A tyrosine lay on an exposed strand of the target, a phage protein from an unclassified member of the Ounavirinae, with a helix running alongside it. The binder modelled against this surface was a nanobody.

Target sequence: MLSATEARLKSKAILESKYLGLQSEMQMSIDKAIENGDMTASIYGNFSSQGILHIEKVYTEAGYKVTKNSDLRGEKTITVNW

Starting nanobody: QVQLVESGGGLAKPGGSLRLSCVATGTILNIILMGWYRQAPGKDRELVAEITRSGDTAYADSVKGRFTISRDDAKNAVYLQMSDLKSEDTAVYYCNILERLGPNPRRVVNNYWGQGTRVTVSS

Residues are numbered sequentially along each chain, not by an antibody scheme. At the start, that tyrosine, Tyr44, touched the binder's CDR1 and CDR3. CDR3 paired its backbone with the target strand at Ser42 and Tyr44 and reached the helix at Glu25, Met28 and Ser29, while CDR2 and nearby framework covered target residues Asp71 to Arg73. All structures and shifts in binding described here were computed, and none was measured.

## Mutant 1: R107Y

Swapping in R107Y was predicted to make the nanobody a stronger binder. In CDR3, Arg107 had formed a salt bridge with the target's Glu25 and lain against Tyr44 and Phe47. Tyrosine gave up the bridge but kept that packing and added target Leu22, Ile43 and Gly45, while the backbone of binder residues 106 to 108 gained hydrogen bonds to Glu25. The ring probably suited this partly hydrophobic patch between helix and strand. The mutant became the running best.

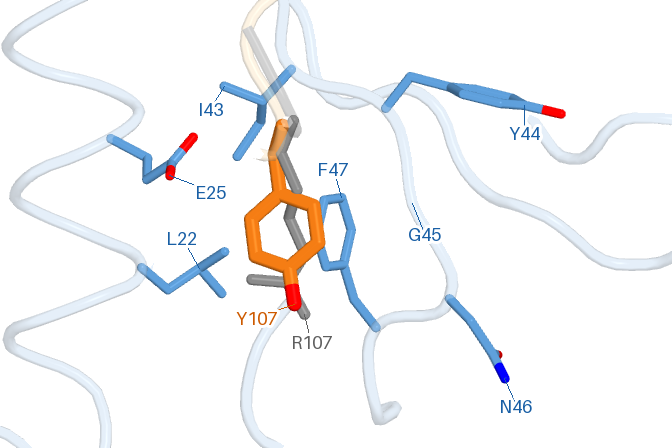
R107Y, with the old side chain in gray, the new one in orange, and target residues including Leu22, Glu25, Tyr44 and Phe47 in blue. Throughout, dashed lines are the polar contacts of just the one model drawn; the discussion ignores those that don't recur across predictions.

## Mutant 2: R106E

The R106E mutant was predicted to lose much of its affinity. The backbone of this CDR3 residue still bonded to target Glu25, but its new carboxylate sat close to that of Glu25. Repulsion between them was the likely cost in this version of the loop, and the change was set aside.

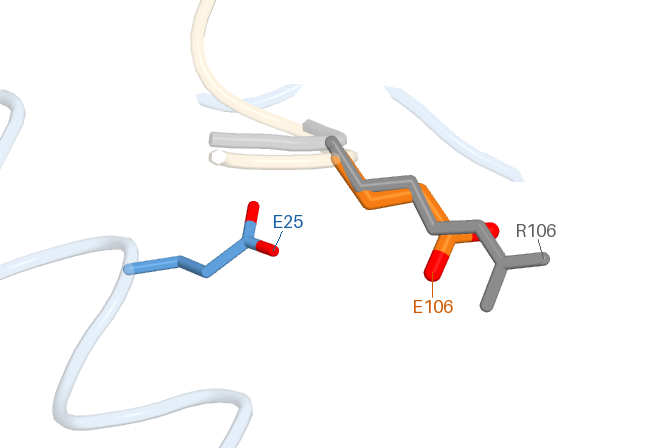
R106E beside target Glu25.

## Mutant 3: L101I

For L101I, binding was expected to be on par with the running best's. Leucine and isoleucine at this CDR3 position both rested against the target's Lys32, so moving the branch point apparently mattered little here. Leucine stayed.

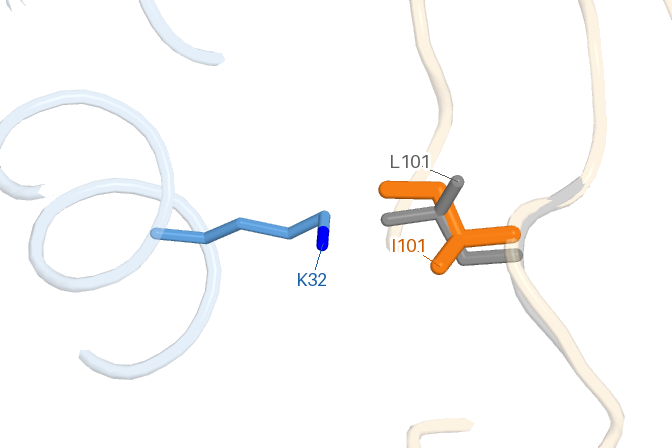
L101I beside target Lys32.

## Mutant 4: V108I

Introducing V108I left the nanobody a weaker binder in the prediction. Val108 of CDR3 had touched target Ser29 and offered a backbone hydrogen bond to Glu25. The larger isoleucine also reached Met28 but lost that bond, suggesting that extra bulk against the helix disturbed the backbone. Valine was retained.

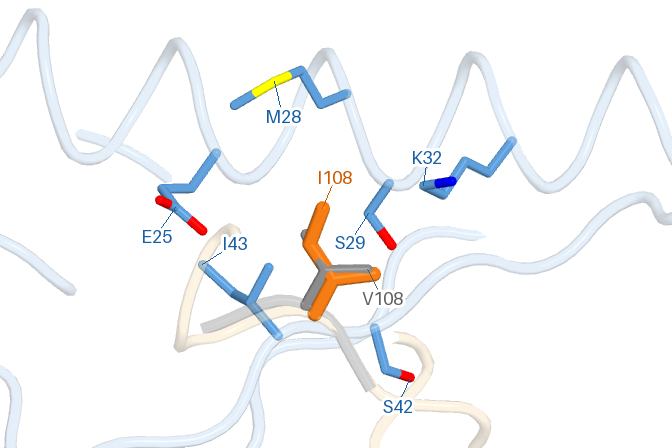
V108I among target residues including Glu25, Met28 and Ser29.

## Mutant 5: E50W, Y107W and V108I

The mutant combining E50W, Y107W and V108I suffered a large loss of predicted affinity and was dropped. In CDR2, Glu50 had hydrogen-bonded to the backbone of target Leu72 and Arg73, a role tryptophan could hardly copy. All three changes added bulk, but no reliable complex emerged, so the damage could not be apportioned.

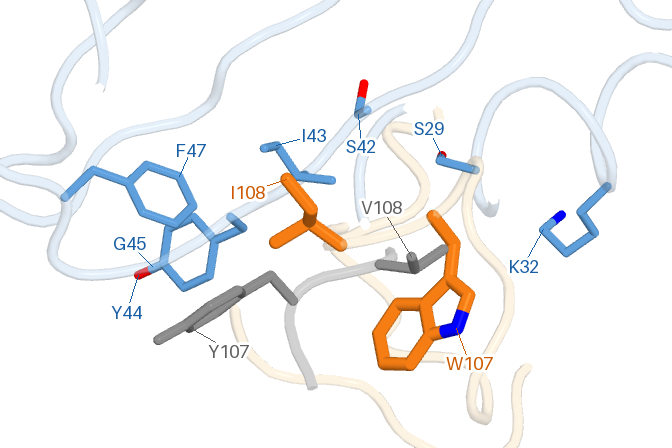
Y107W and V108I laid onto the earlier design's pose, near target Ser29, Tyr44 and Phe47.

## Mutant 6: V108T

With V108T, binding was expected to be far weaker than the running best's. Threonine still touched target Ser29, but the backbone bond to Glu25 disappeared, and the binder's Tyr107 lost contact with target Leu22. Since threonine is about the size of valine, the likelier fault was a hydroxyl where a methyl had been. The change was not kept.

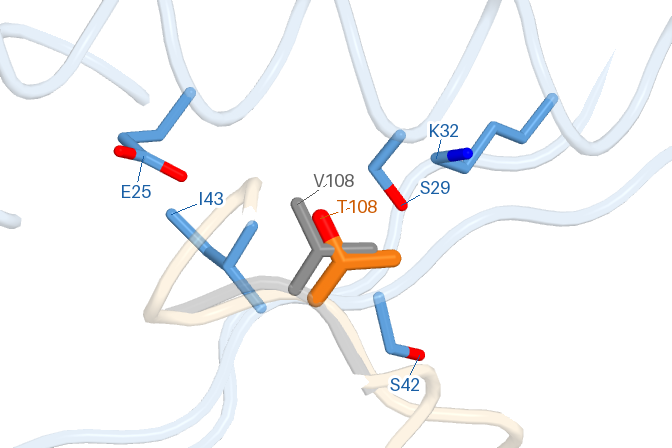
V108T near target Glu25, Ser29 and Ile43.

## Mutant 7: L98F, Y107H and N110K

Together, the CDR3 changes L98F, Y107H and N110K gave a weaker predicted binder. Phe98 lay against target Tyr44 as leucine had, and Lys110 traded a hydrogen bond to target Lys32 for a salt bridge with Asp38. His107 added a hydrogen bond to target Glu25 but no longer reached Leu22, Ile43 or Gly45. The binder also lost the bonds from Val108 to target Glu25 and from Asn111 to target Ser42. The new polar contacts apparently failed to repay these losses, and no change was carried forward.

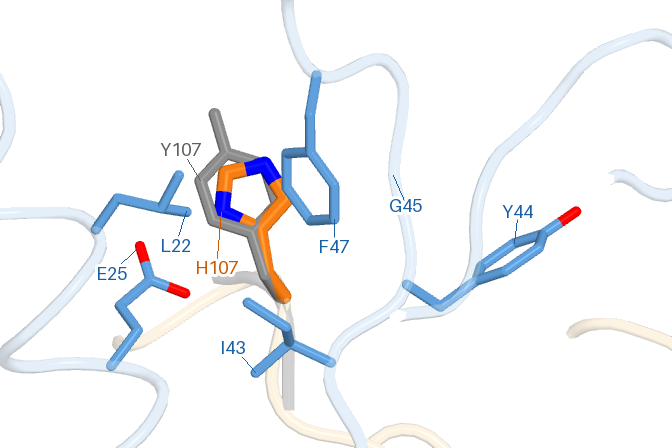
Y107H among target residues including Leu22, Glu25, Tyr44 and Phe47.

## Mutant 8: Y107W, V108M and N110T

The Y107W, V108M and N110T mutant was computed to lose a great deal of affinity and was discarded. The replaced residues had all engaged the target helix, between Leu22 and Lys32. Crowding by tryptophan and methionine was plausible, but the binder's placement was too uncertain to show it.

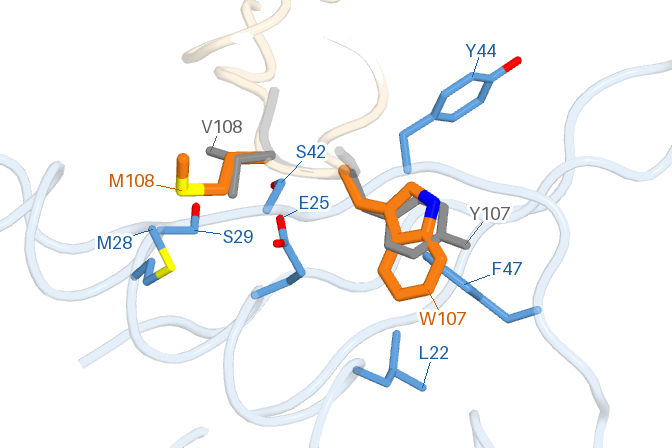
Y107W and V108M with target residues including Glu25, Met28, Ser29 and Tyr44.

## Mutant 9: V108L

For V108L, expected binding fell far below that of the running best. Leucine spread over target Glu25, Met28 and Ser29, yet binder residues 107 and 108 both lost their backbone bonds to Glu25, and framework Tyr37 lost its bond to target Asn69. As with isoleucine, broader packing seemed to unseat the loop. Valine again remained.

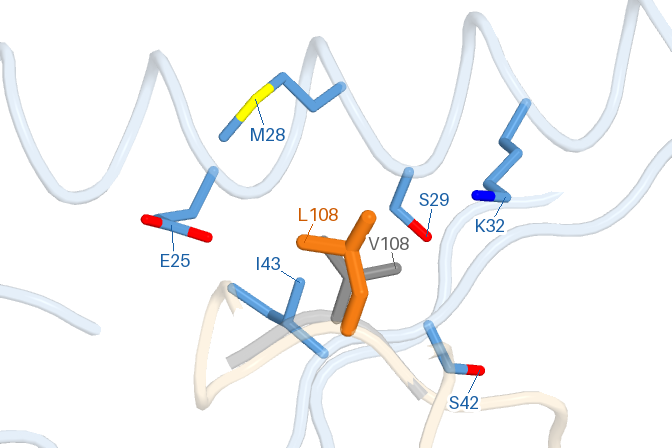
V108L near target Glu25, Met28 and Ser29.

## Mutant 10: P105L, R106E and V108A

Swapping in P105L, R106E and V108A made the nanobody a stronger predicted binder. Where Pro105 had touched target Met28, leucine covered Glu25 as well. Ala108 leaned on target Glu25 instead of Ser29 and preserved the backbone bond. Glu106 kept its own backbone bond without the close approach of like charges seen earlier, although Tyr107 stopped packing against target Tyr44.

A smaller residue at 108 and release from the rigid proline may have let the loop settle differently, accommodating a glutamate that had been costly alone. No single change could be credited, and all three entered the running best.

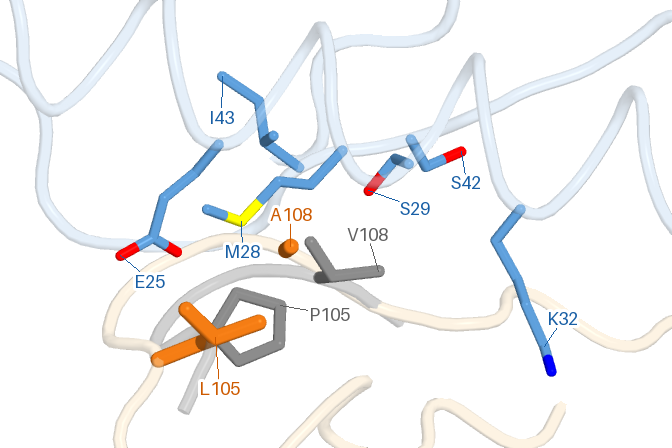
V108A and P105L near target Glu25, Met28 and Ser29.

## Mutant 11: V109I

The V109I mutant lost predicted affinity heavily. Val109 of CDR3 had paired its backbone with target Ser42 and fitted against Ser42, Ile43 and Tyr44. With isoleucine, no dependable binding arrangement was found. There may have been no room for another carbon against the strand, and valine was kept.

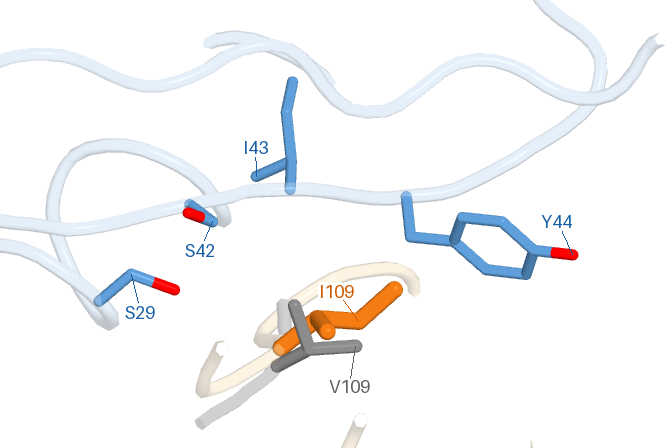
V109I laid onto the earlier design's pose, beside target Ser29, Ser42, Ile43 and Tyr44.

## Mutant 12: N110Y

For N110Y, binding was expected to be stronger than the running best's. Asn110 of CDR3 had by now only grazed target Lys32. Tyrosine lay against Lys32, Asn36 and Asp38 and hydrogen-bonded to the latter two, its ring and hydroxyl apparently suiting the polar end of the helix. The binder's Val109 exchanged its backbone bond to target Ser42 for one to Ser29, and binder Tyr37 and Asn111 lost hydrogen bonds. The change was carried forward.

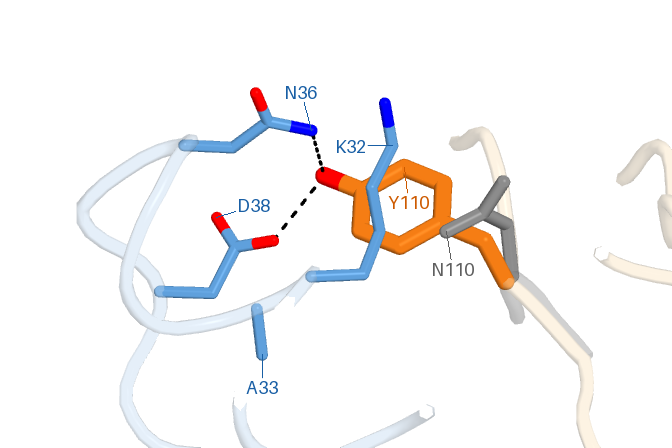
N110Y beside target Lys32, Ala33, Asn36 and Asp38.

## Mutant 13: A58L, L98A and E106L

Introducing A58L, L98A and E106L left a far weaker binder in the prediction. Leu58 in CDR2 still touched target Leu72, and Leu106 kept the backbone bond to target Glu25. Ala98, however, fell short of target Tyr44, and the binder's Glu50 lost its bonds to the backbone of target Leu72 and Arg73. Either loss could have contributed, and the running best stood.

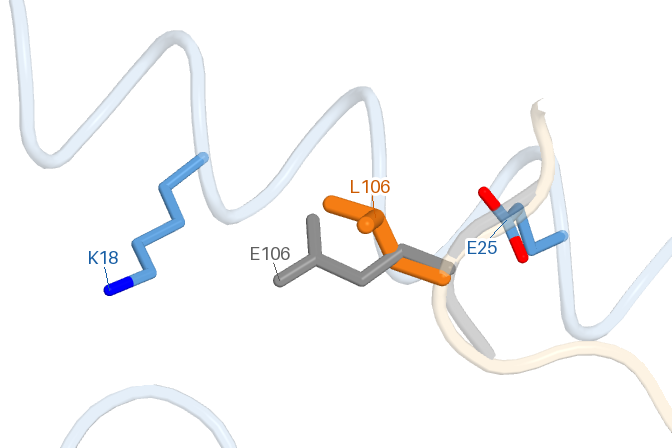
E106L with target Lys18 and Glu25.

## Mutant 14: L101I

Made on the current running best, L101I was predicted to lose affinity. Both side chains again rested on target Lys32, so the contacts did not explain why a formerly neutral change now carried a cost. Leucine was retained.

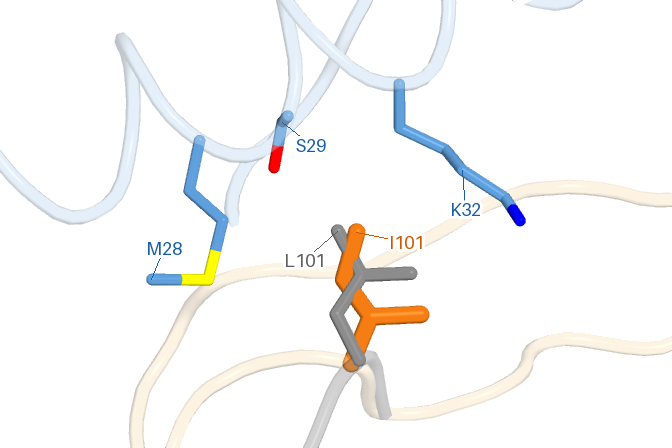
L101I near target Met28, Ser29 and Lys32.

## Mutant 15: G102S

With G102S, expected binding roughly matched the running best's. Neither residue at this CDR3 position made lasting contact with the target, although the neighbouring Leu101 gained a contact with target Met28. The change was not adopted.

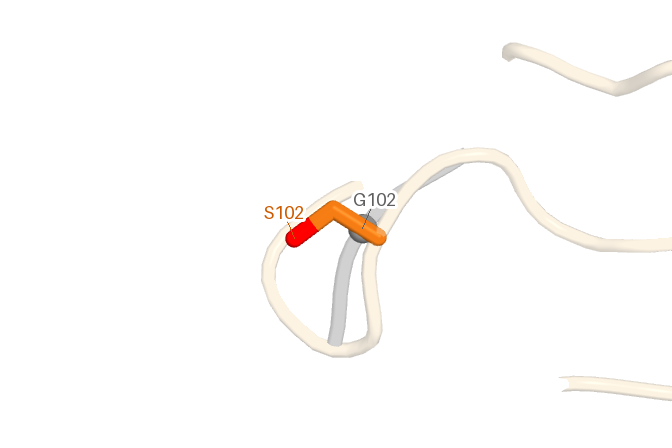
G102S, with no target residue close enough to be drawn.

## Mutant 16: E106G, A108N and Y110S

Swapping in E106G, A108N and Y110S produced a much weaker predicted binder, which was set aside. Serine lacked the reach that had taken Tyr110 to target Asn36 and Asp38, asparagine brought bulk and polarity to position 108, and glycine may have loosened the loop. These remained conjectures, since the complex could not be modelled with confidence.

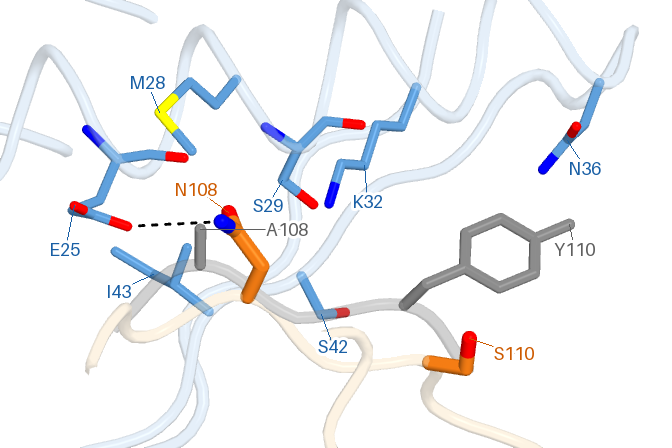
A108N and Y110S with target residues including Glu25, Ser29, Lys32 and Asn36.

## Mutant 17: L33I

The L33I mutant was predicted to keep about the affinity of the running best. In CDR1, either side chain lay against target Tyr44, whose ring seemed to accept both hydrophobic shapes. Leucine stayed.

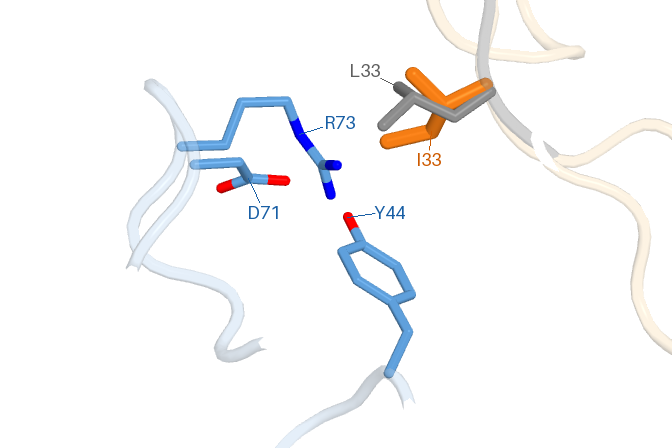
L33I with target Tyr44, Asp71 and Arg73.

## Mutant 18: Y107N

For Y107N, binding was expected to be weaker than the running best's. Asparagine kept the backbone bonds, still touched target Ile43 and Phe47, and added a hydrogen bond to the Tyr44 backbone. It gave up packing against Leu22 and Glu25, however, and the binder's Arg100 lost its own bond to that same backbone. A small polar group seemed a poor substitute for the ring, and tyrosine remained.

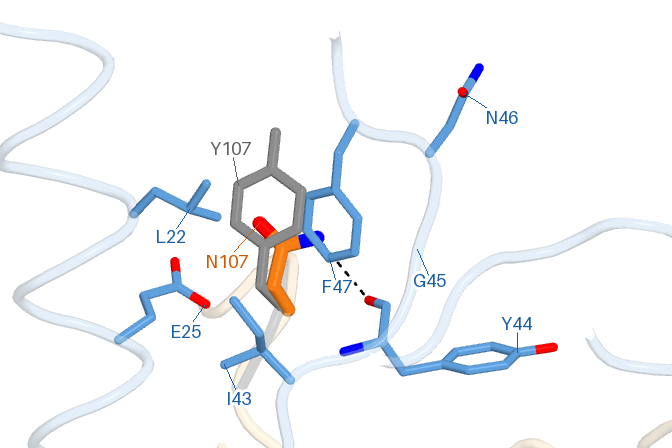
Y107N among target residues including Leu22, Glu25, Ile43, Tyr44 and Phe47.

## The final design and the target's preferences

The best design overall was mutant 12, which carried P105L, R106E, R107Y, V108A and N110Y, all in CDR3. It was predicted to bind far better than the starting nanobody, and its interface was modelled with confidence.

Final nanobody: QVQLVESGGGLAKPGGSLRLSCVATGTILNIILMGWYRQAPGKDRELVAEITRSGDTAYADSVKGRFTISRDDAKNAVYLQMSDLKSEDTAVYYCNILERLGPNLEYAVYNYWGQGTRVTVSS

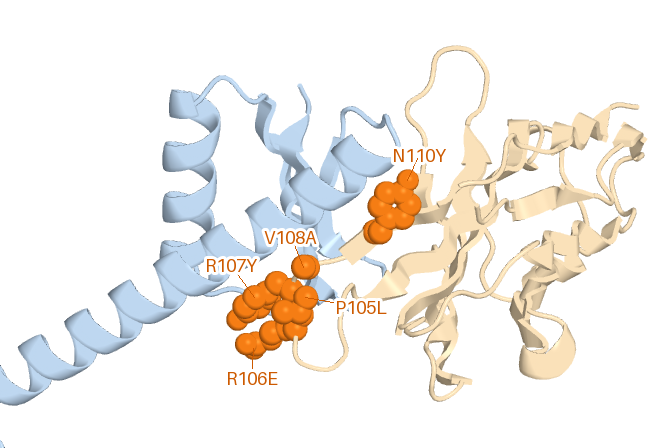
The whole final complex, with the target in pale blue, the binder in pale orange and the side chains that differ from the start as orange spheres.

The predictions favored a CDR3 that presented the backbone of residues 106 to 108 to the target's Glu25. Around that anchor they favored tyrosine at binder position 107, spanning target Leu22, Ile43 and Phe47; a small nonpolar residue at 108; valine at 109 against the strand; and tyrosine at 110, reaching target Asn36 and Asp38. Leu105, Glu106 and Ala108 were supported only as a set. In the preferred design, aliphatic side chains at binder positions 32, 33 and 98 surrounded target Tyr44, leucine at 101 met target Lys32, and Glu50 held the backbone of target Leu72 and Arg73.

The predictions disfavored larger or polar residues at 108, isoleucine at 109, asparagine at 107, and glutamate introduced alone at 106. Histidine and tryptophan at 107 appeared only in combinations that fared poorly. Added packing did not pay when it cost the loop a backbone bond to Glu25.